User: The target is a bacterial YCII-related domain-containing protein.

Target sequence: MILYSAYFKTVNKALDEEIRQAHLDYIYKLMDDGVIVAKGPFTDHSGGLIIYKASDFEEASGYVMQDPVCLHGSRTVEIKEWKSSLEV

Starting minibinder: MKKVTLEMFGKLVDLEIPDDASDEETKKVFEEIVKDLAEEQGYDREKFTFVLTVNEHRGLTYYYLFANYKGEPVGVKVKSEGGSWPNFSFPKQ

The two are predicted to dock like this:
């Protein structure tokens, strides 16, 4: 199925830690809604990967950019439309 | 040249970005416009930080500019010609 990958890169560690709980609250809400289908930090602490279910790129980017880490500017993000082998 | 519209404080600013501009060059152009608009509203232009995220999808360029003033997000939106406004909202200002 078509999914959307968001590759986050932390650009302000102090700010990112300050808003971490707000970020987690947002992510868990989207997981509960079935929008986020997978998530996790990279083990080198450079950022993380989150996989979104959305009808198109603009809906996906809305979910991604509404994250506190984007709104506050603690991370940059690259979004890719991904033709996945997953069925979720 | 890419035509873009920046919206901040209910004002619209039309501008053009060279097709070969780097993300950092593009960010600097947006930063100066935001600082000018914010100074008119009484902000200290030296207290801003910015992050620019640029994504390309099916021939359209999407600019996401995130302005922070003294630790708080400040709403600014950018739309490329032929695109749509960002599908997200800033916290109350």
């Amino acid at each position: 199925m078509i999914l959307y990958s968001a590759y986050f890169k932390t650009v302000n560690k102090a700010l990112d830690e300050e808003i971490r709980q707000a970020h987690l609250d947002y992510i868990y809400k989207l997981m509960d809604d079935g929008v986020i289908v997978a998530k996790g930090p990279f083990t080198d602490h450079s950022g993380g990967l989150i996989i979104y279910k959305a009808s198109d790129f603009e809906e996906a980017s809305g979910y991604v950019m509404q994250d506190p880490v984007c709104l506050h500017g603690s991370r940059t993000v690259e979004i890719k439309e991904w033709k996945s082998s997953l069925e979720v | 040249m890419k035509k873009v519209t920046l919206e901040m404080f209910g004002k619209l600013v039309d501008l053009e970005i060279p097709d070969d501009a780097s993300d950092e060059e593009t960010k600097k152009v947006f930063e100066e416009i935001v600082k000018d608009l914010a100074e008119e509203q009484g902000y200290d232009r030296e207290k801003f930080t910015f992050v620019l995220t640029v994504n390309e999808h099916r021939g359209l360029t999407y600019y996401y500019l995130f302005a922070n003033y003294k630790g708080e997000p400040v709403g600014v939106k950018v739309k490329s010609e032929g695109g749509s406004w960002p599908n997200f909202s800033f916290p109350k200002q």

All structures and effects on binding discussed here are computed, not measured.

The first candidate is T53Y+R58K. Binder Thr53, on strand 3, rests against target Val77, and binder Arg58 forms a salt bridge with target Glu81. Tell me if the pair compromises predicted binding.

Model: Yes, predicted binding is compromised. Tyr53 reaches target Met65, Cys70, Thr76 and Val77 and hydrogen-bonds to the target backbone, while Lys58 keeps the salt bridge. However, binder Asn55 loses its hydrogen bond to the backbone of target Ile79. The bulky ring may displace its neighbours, though neither change is tested alone. The starting design remains the current lead.

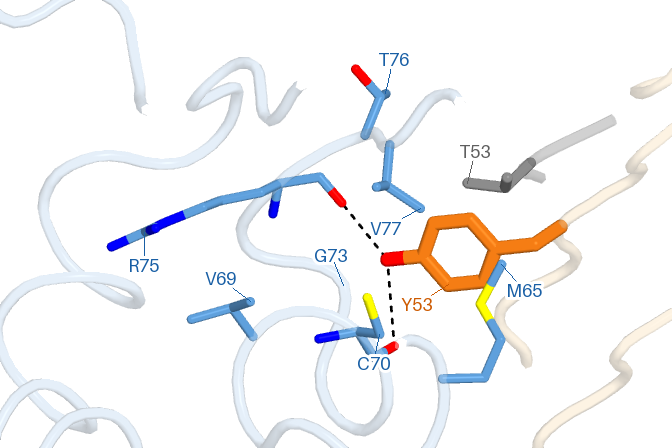
T53Y near target Met65, Cys70, Thr76 and Val77, with the old side chain gray, the new one orange and target residues blue. Only one of the repeated predictions is pictured each time, with dashes for its possible hydrogen bonds; the text goes by what most predictions agree on, which may be fewer bonds.

User: Binder Tyr64, on strand 4, hydrogen-bonds to target Ser61 and touches Met65, while the binder's loop residue Pro73 meets target Leu71 and His72. Does Y64L+P73V compromise recognition of the target?

Model: Yes, predicted recognition is severely compromised. No reliable bound arrangement emerges, so the new contacts are unknown. Losing either tyrosine's ring or proline's rigidity could be responsible.

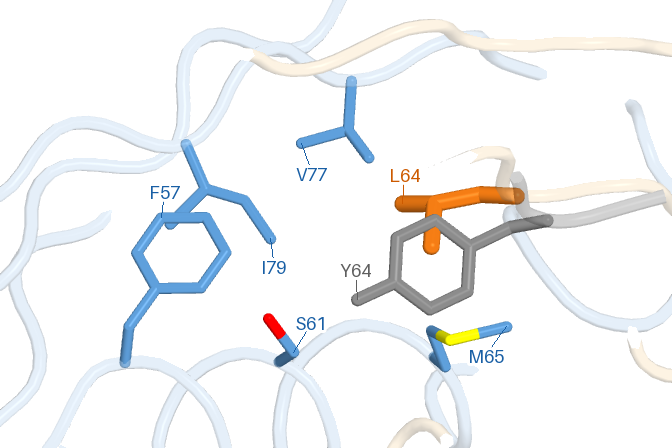
Y64L beside target Phe57, Ser61 and Met65.

User: Is T53E, at the binder threonine touching target Val77, predicted to strengthen or weaken binding?

Model: It is predicted to weaken binding greatly, and the binder cannot be placed with confidence. A likely reason is the cost of stripping water from a charged carboxylate beside a nonpolar valine.

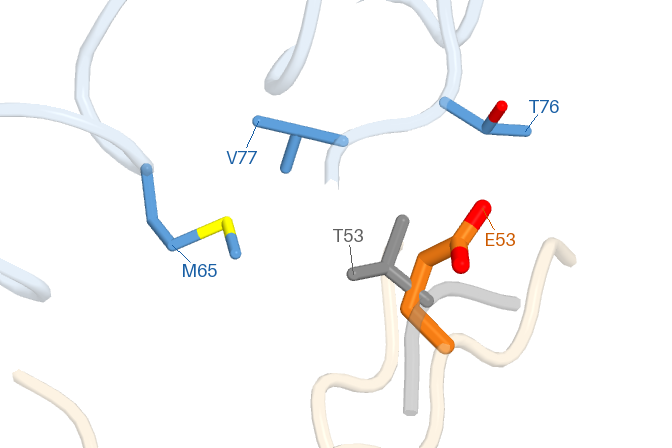
T53E beside target Met65, Thr76 and Val77.

User: Binder Phe66, on strand 4, lies against target Met65, Cys70 and Leu71, and binder Pro91 grazes that leucine. Tell me if F66L+P91V compromises binding.

Model: Yes, modelled binding is weaker. Leu66 touches target His72 instead, Val91 makes no lasting contact, and binder Pro73 and Phe88 both leave target Leu71. Packing along that helix seems to shift, but either change could cause this.

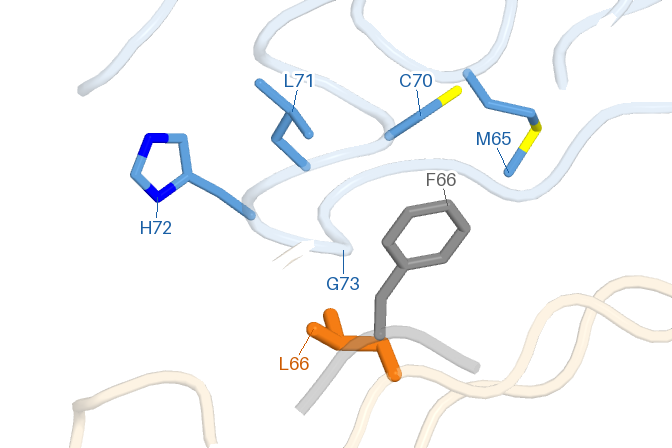
F66L among target Met65, Cys70, Leu71 and His72.

User: Binder Val51, on strand 3, sits against target Gly73, and the binder's loop residue Asn87 skims target Glu58, Glu59 and Gly62. Does V51I+N87E compromise recognition?

Model: Yes, predicted recognition suffers. Ile51 still meets target Gly73, but Glu87 finds no steady partner. Binder Ser89 loses its backbone hydrogen bond to target Gln66, and binder Phe90 leaves target Leu71. Repulsion from the target's glutamates may unsettle the loop.

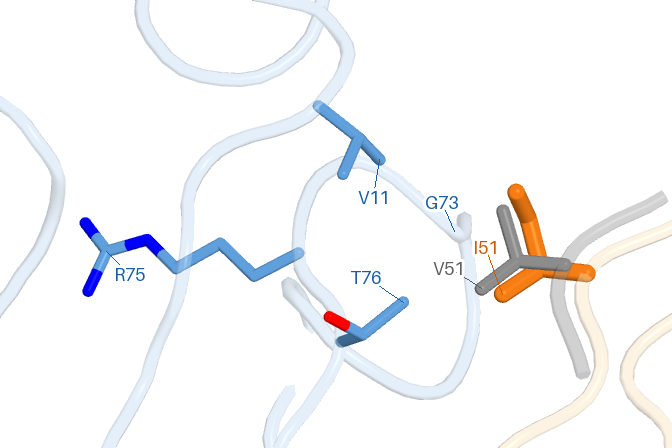
V51I near target Val11, Gly73 and Thr76.

User: Binder Pro73 touches target Leu71 and His72, while binder Ser84, also in a loop, only brushes target Glu58. Is P73Y+S84N predicted to strengthen or weaken binding?

Model: It is predicted to weaken it. Asn84 hydrogen-bonds to target Glu58, but Tyr73 retains only target Leu71. Binder Phe88 loses that leucine, and binder Ser89 its bond to target Gln66. These losses may outweigh the new bond.

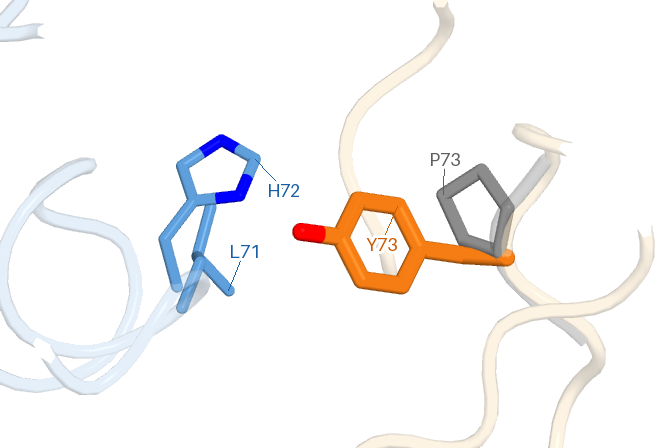
P73Y beside target Leu71 and His72, with the old binder overlaid on the new pose.

User: Binder Thr49, on strand 3, has no consistent target contact, and binder Asn87 only skirts the helix around target Glu58. Tell me if T49S+N87Y compromises binding.

Model: Yes, binding is expected to weaken. Neither new residue engages the target steadily. Binder Phe88 leaves target Met65 and Gln66, and the bond from binder Ser89 disappears, suggesting that tyrosine at 87 rearranges the loop.

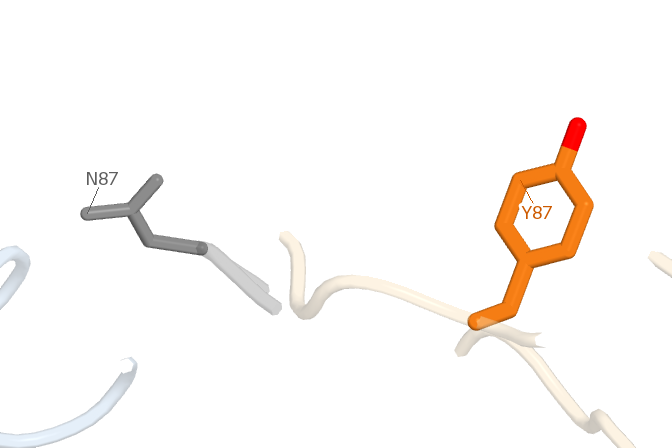
N87Y with the old binder overlaid on the new pose and no target residue near enough to draw.

User: Binder His57, on strand 3, contacts target Phe57 and Glu81. Binder Tyr62, on strand 4, contacts target Phe57 and hydrogen-bonds to Glu58. Does H57Q+Y62T compromise recognition?

Model: Yes, predicted recognition falls sharply, leaving no trustworthy pose to inspect. Removing both rings may leave target Phe57 poorly covered, but their contributions cannot be separated.

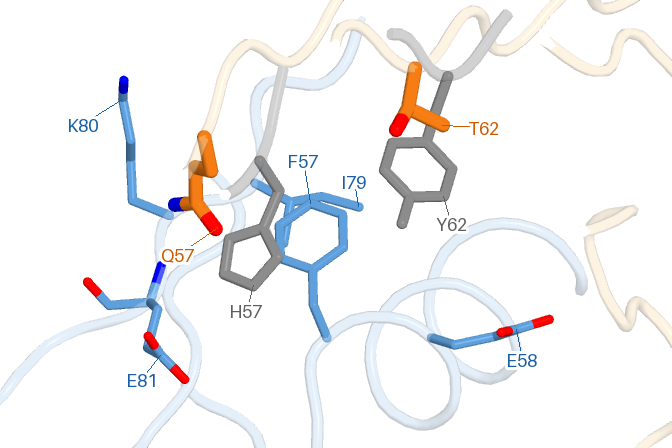
H57Q+Y62T near target Phe57, Glu58 and Glu81.

User: F66G removes the binder side chain lying against target Met65, Cys70 and Leu71. Is it predicted to strengthen or weaken binding?

Model: Neither; predicted binding stays about the same. Gly66 makes no stable contact, but binder Tyr64 gives up its hydrogen bond to target Ser61 to touch target Cys70 and bond to its backbone. That may compensate for the missing ring. The starting design is still the current lead.

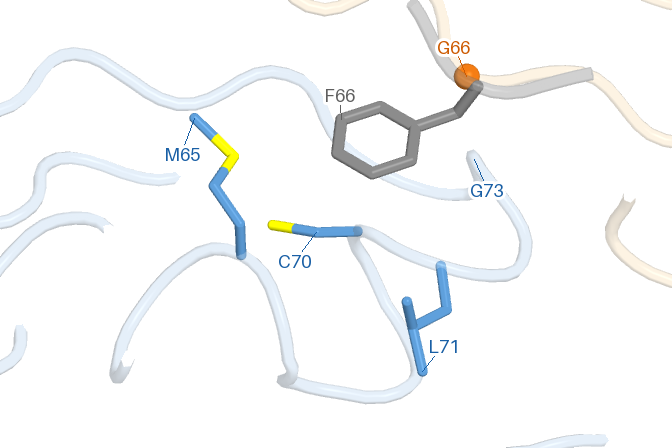
F66G beside target Met65, Cys70 and Leu71.

User: Binder Tyr62 touches target Phe57 and bonds to target Glu58, which binder Ser84 scarcely reaches. Tell me if Y62L+S84H compromises binding.

Model: It doesn't; it strengthens predicted binding. Leu62 keeps the contact with target Phe57, while His84 lies against target Glu58 and hydrogen-bonds to it. The pair plausibly divides the old tyrosine's nonpolar and polar jobs. This candidate becomes the current lead.

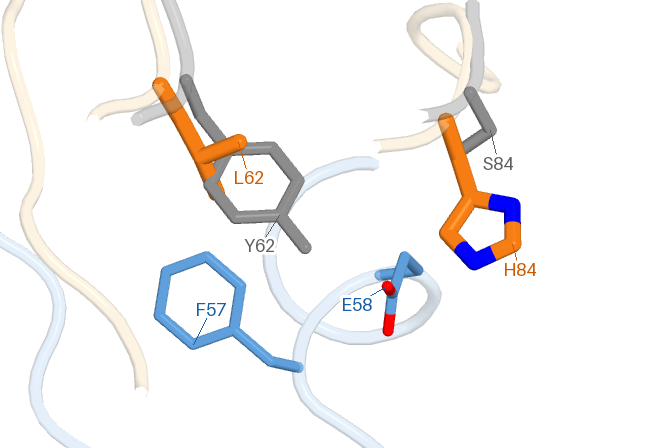
Y62L+S84H beside target Phe57 and Glu58.

User: In the current lead, binder Tyr64 rests on target Ser61 and Met65. Does Y64S compromise recognition?

Model: Yes, predicted recognition is much poorer. Ser64 touches only target Met65, and binder Asn55 loses a hydrogen bond to the backbone of target Val77. Serine is probably too short to fill the space the ring occupies.

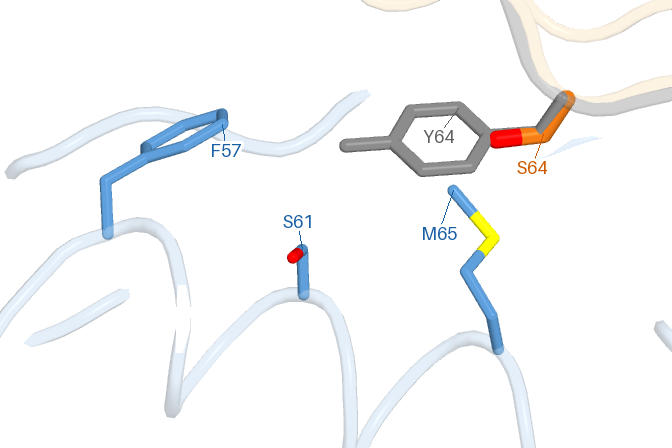
Y64S near target Phe57, Ser61 and Met65.

User: Binder Asn55, on strand 3, hydrogen-bonds to the backbone of target Val77 and Ile79, while binder Phe66 covers target Met65, Cys70 and Leu71. Is N55M+F66M predicted to strengthen or weaken binding?

Model: It is predicted to weaken it substantially. Met55 touches target Ile79, but its side chain cannot replace the amide's hydrogen bonds. Met66 and binder Phe88 both lose target Leu71. Since glycine is tolerated at 66 in the starting design, suspicion falls more on N55M, without proof.

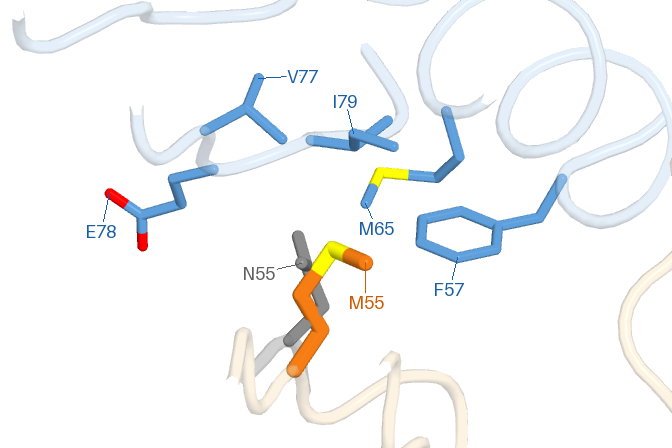
N55M beside target Val77, Glu78 and Ile79.

User: Binder Thr53 now touches target Met65 and Val77 and hydrogen-bonds to the valine's backbone. Tell me if T53N compromises binding.

Model: It doesn't; computed binding is stronger. Asn53 keeps the backbone bond to target Val77 and touches Thr76, although binder Asn55 gives up its own bond to that valine. A compact, neutral amide seems to suit this target strand. T53N joins the current lead.

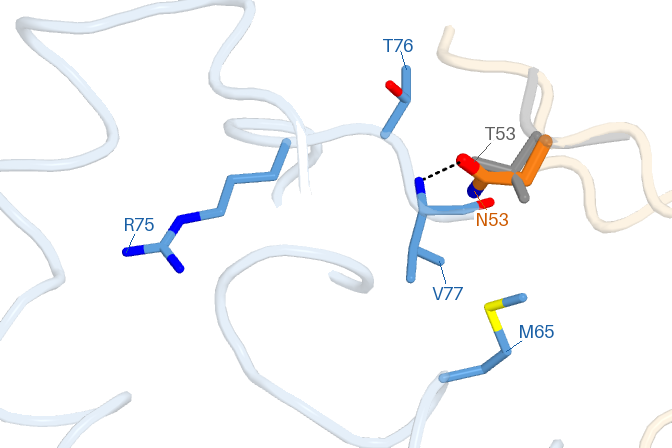
T53N near target Met65, Thr76 and Val77.

User: Y64F removes the hydroxyl from the binder ring resting on target Ser61 and Met65. Does it compromise recognition?

Model: Yes, predicted recognition declines. Phe64 touches the same residues, so the contacts don't explain the loss. Together with the serine result, it suggests that both ring and hydroxyl matter.

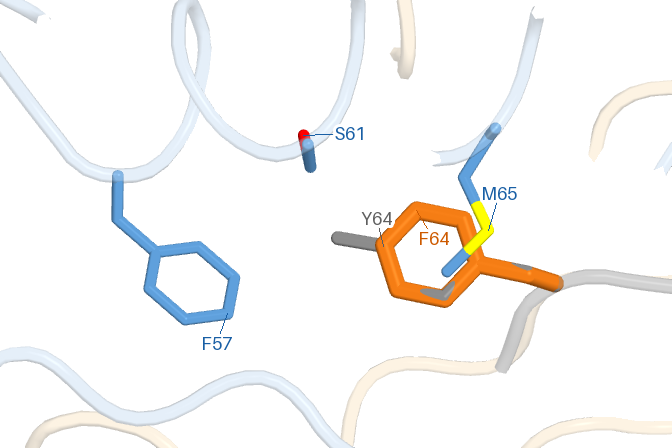
Y64F beside target Phe57, Ser61 and Met65.

User: Binder Phe66 meets target Met65, Cys70 and Leu71, and the binder's loop residue Phe88 spans target Gly62, Met65, Gln66 and Leu71. Is F66L+F88A predicted to strengthen or weaken binding?

Model: It is predicted to weaken it greatly. Leu66 loses target Leu71, and Ala88 hardly reaches target Gln66. Binder Ser89 and Phe90 also lose their holds. A ring at 88 may anchor this loop, although F66L could share the blame.

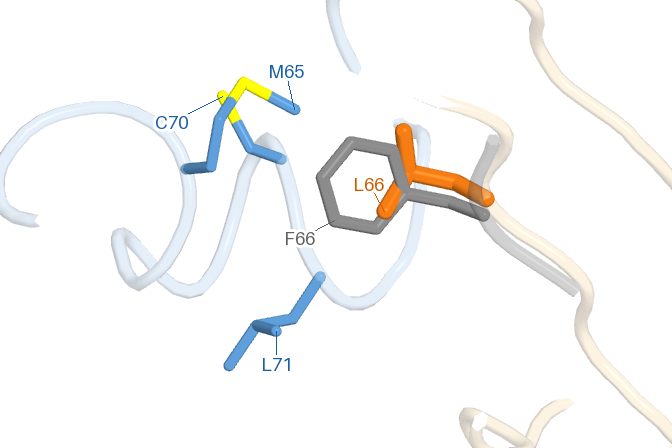
F66L near target Met65, Cys70 and Leu71.

User: Binder Asn87 now hydrogen-bonds to the backbone of target Glu58 and Gly62, while binder Phe88 lies along that helix from Gly62 to Leu71. Tell me if N87K+F88Y compromises binding.

Model: It doesn't; predicted binding improves. Lys87 forms a salt bridge with target Glu58, and Tyr88 keeps a ring against target Met65 and Gln66. Charge pairing is a plausible reason, but neither change is isolated. Both enter the current lead.

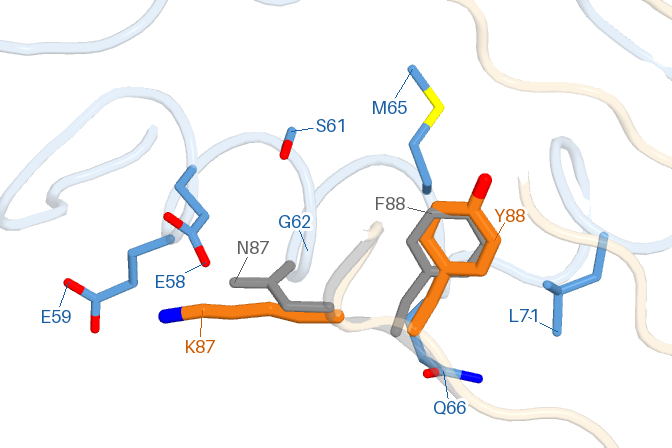
N87K+F88Y among target Glu58, Gly62, Met65 and Gln66.

User: Binder Asn68, on strand 4, hydrogen-bonds to the backbone of target Leu71 and His72, and binder Lys87 pairs with target Glu58. Does N68F+K87I compromise recognition?

Model: Yes, modelled recognition is far weaker. Phe68 touches target Leu71, His72 and Gly73, while binder Pro73 loses its contacts there. Ile87 still meets target Glu58, without a salt bridge. Nonpolar contact apparently cannot replace the polar interactions removed.

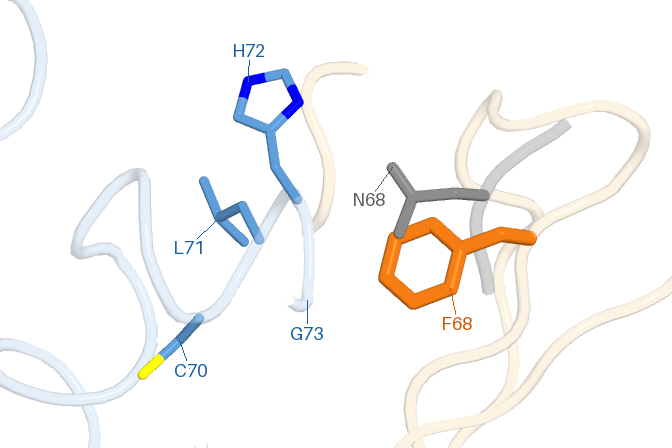
N68F beside target Leu71, His72 and Gly73.

User: Binder His84 rests against target Glu58. Is H84S, which restores the original serine, predicted to strengthen or weaken binding?

Model: Neither; predicted binding is essentially unchanged. Ser84 hydrogen-bonds to target Glu58, so histidine seems dispensable here. This hints that Y62L drives the earlier gain, though binder Lys87 may now mask a contribution from histidine. The current lead keeps His84.

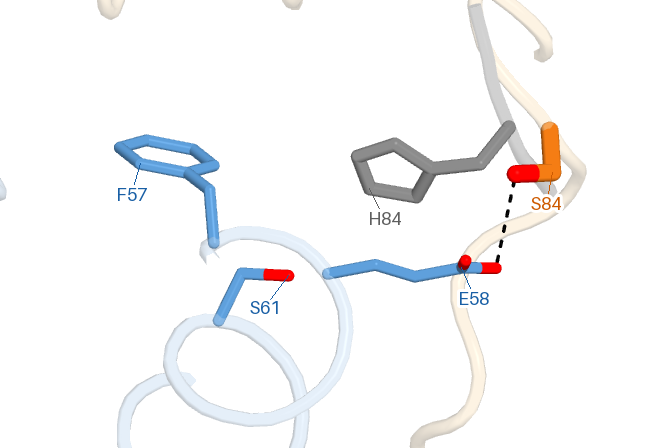
H84S near target Phe57, Glu58 and Ser61.

User: Which design is best overall, and what does this target want from a binder?

Model: The best carries T53N+Y62L+S84H+N87K+F88Y. It is predicted to bind far better than the starting design, with a confidently modelled interface.

Its sequence: MKKVTLEMFGKLVDLEIPDDASDEETKKVFEEIVKDLAEEQGYDREKFTFVLNVNEHRGLTLYYLFANYKGEPVGVKVKSEGGHWPKYSFPKQ

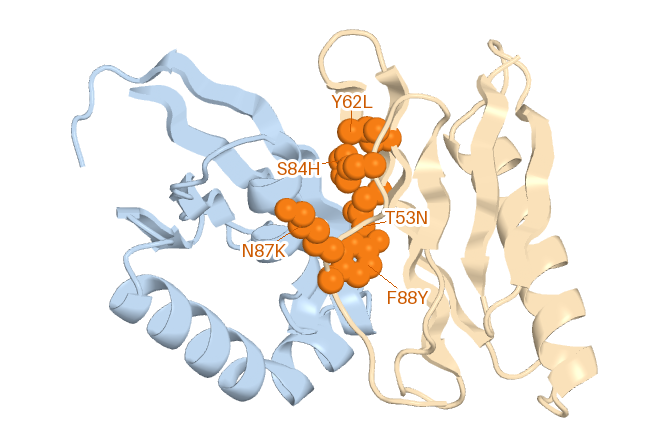
The whole final complex, with the target pale blue, the binder pale orange and side chains that differ from the start as orange spheres.

Along the target's strand, the predictions favor neutral hydrogen-bonding side chains, with binder Asn53 and Asn55 meeting the backbone of target Val77 and Ile79. Binder Asn68 does similar work at target Leu71 and His72.

Against the target's helical face, they favor tyrosine at binder position 64 over target Ser61 and Met65, and an aromatic ring at binder 88, with neighbouring Ser89 and Phe90 holding target Gln66 and Leu71. Binder His57 and Leu62 cover target Phe57, and binder Lys87 offers a positive charge to target Glu58. The preferences at binder 53 and 64 rest on single changes, whereas the others are inferred from pairs or contacts. Binder 84 accepts serine or histidine, and 66 tolerates glycine in the starting design, although pairs placing leucine or methionine there fare worse.

The predictions disfavor glutamate at binder 53 and every tested replacement of Tyr64. Less certainly, they argue against bulk at 53, shrinking 88, and trading the polar side chains at 55, 68 and 87 for nonpolar ones.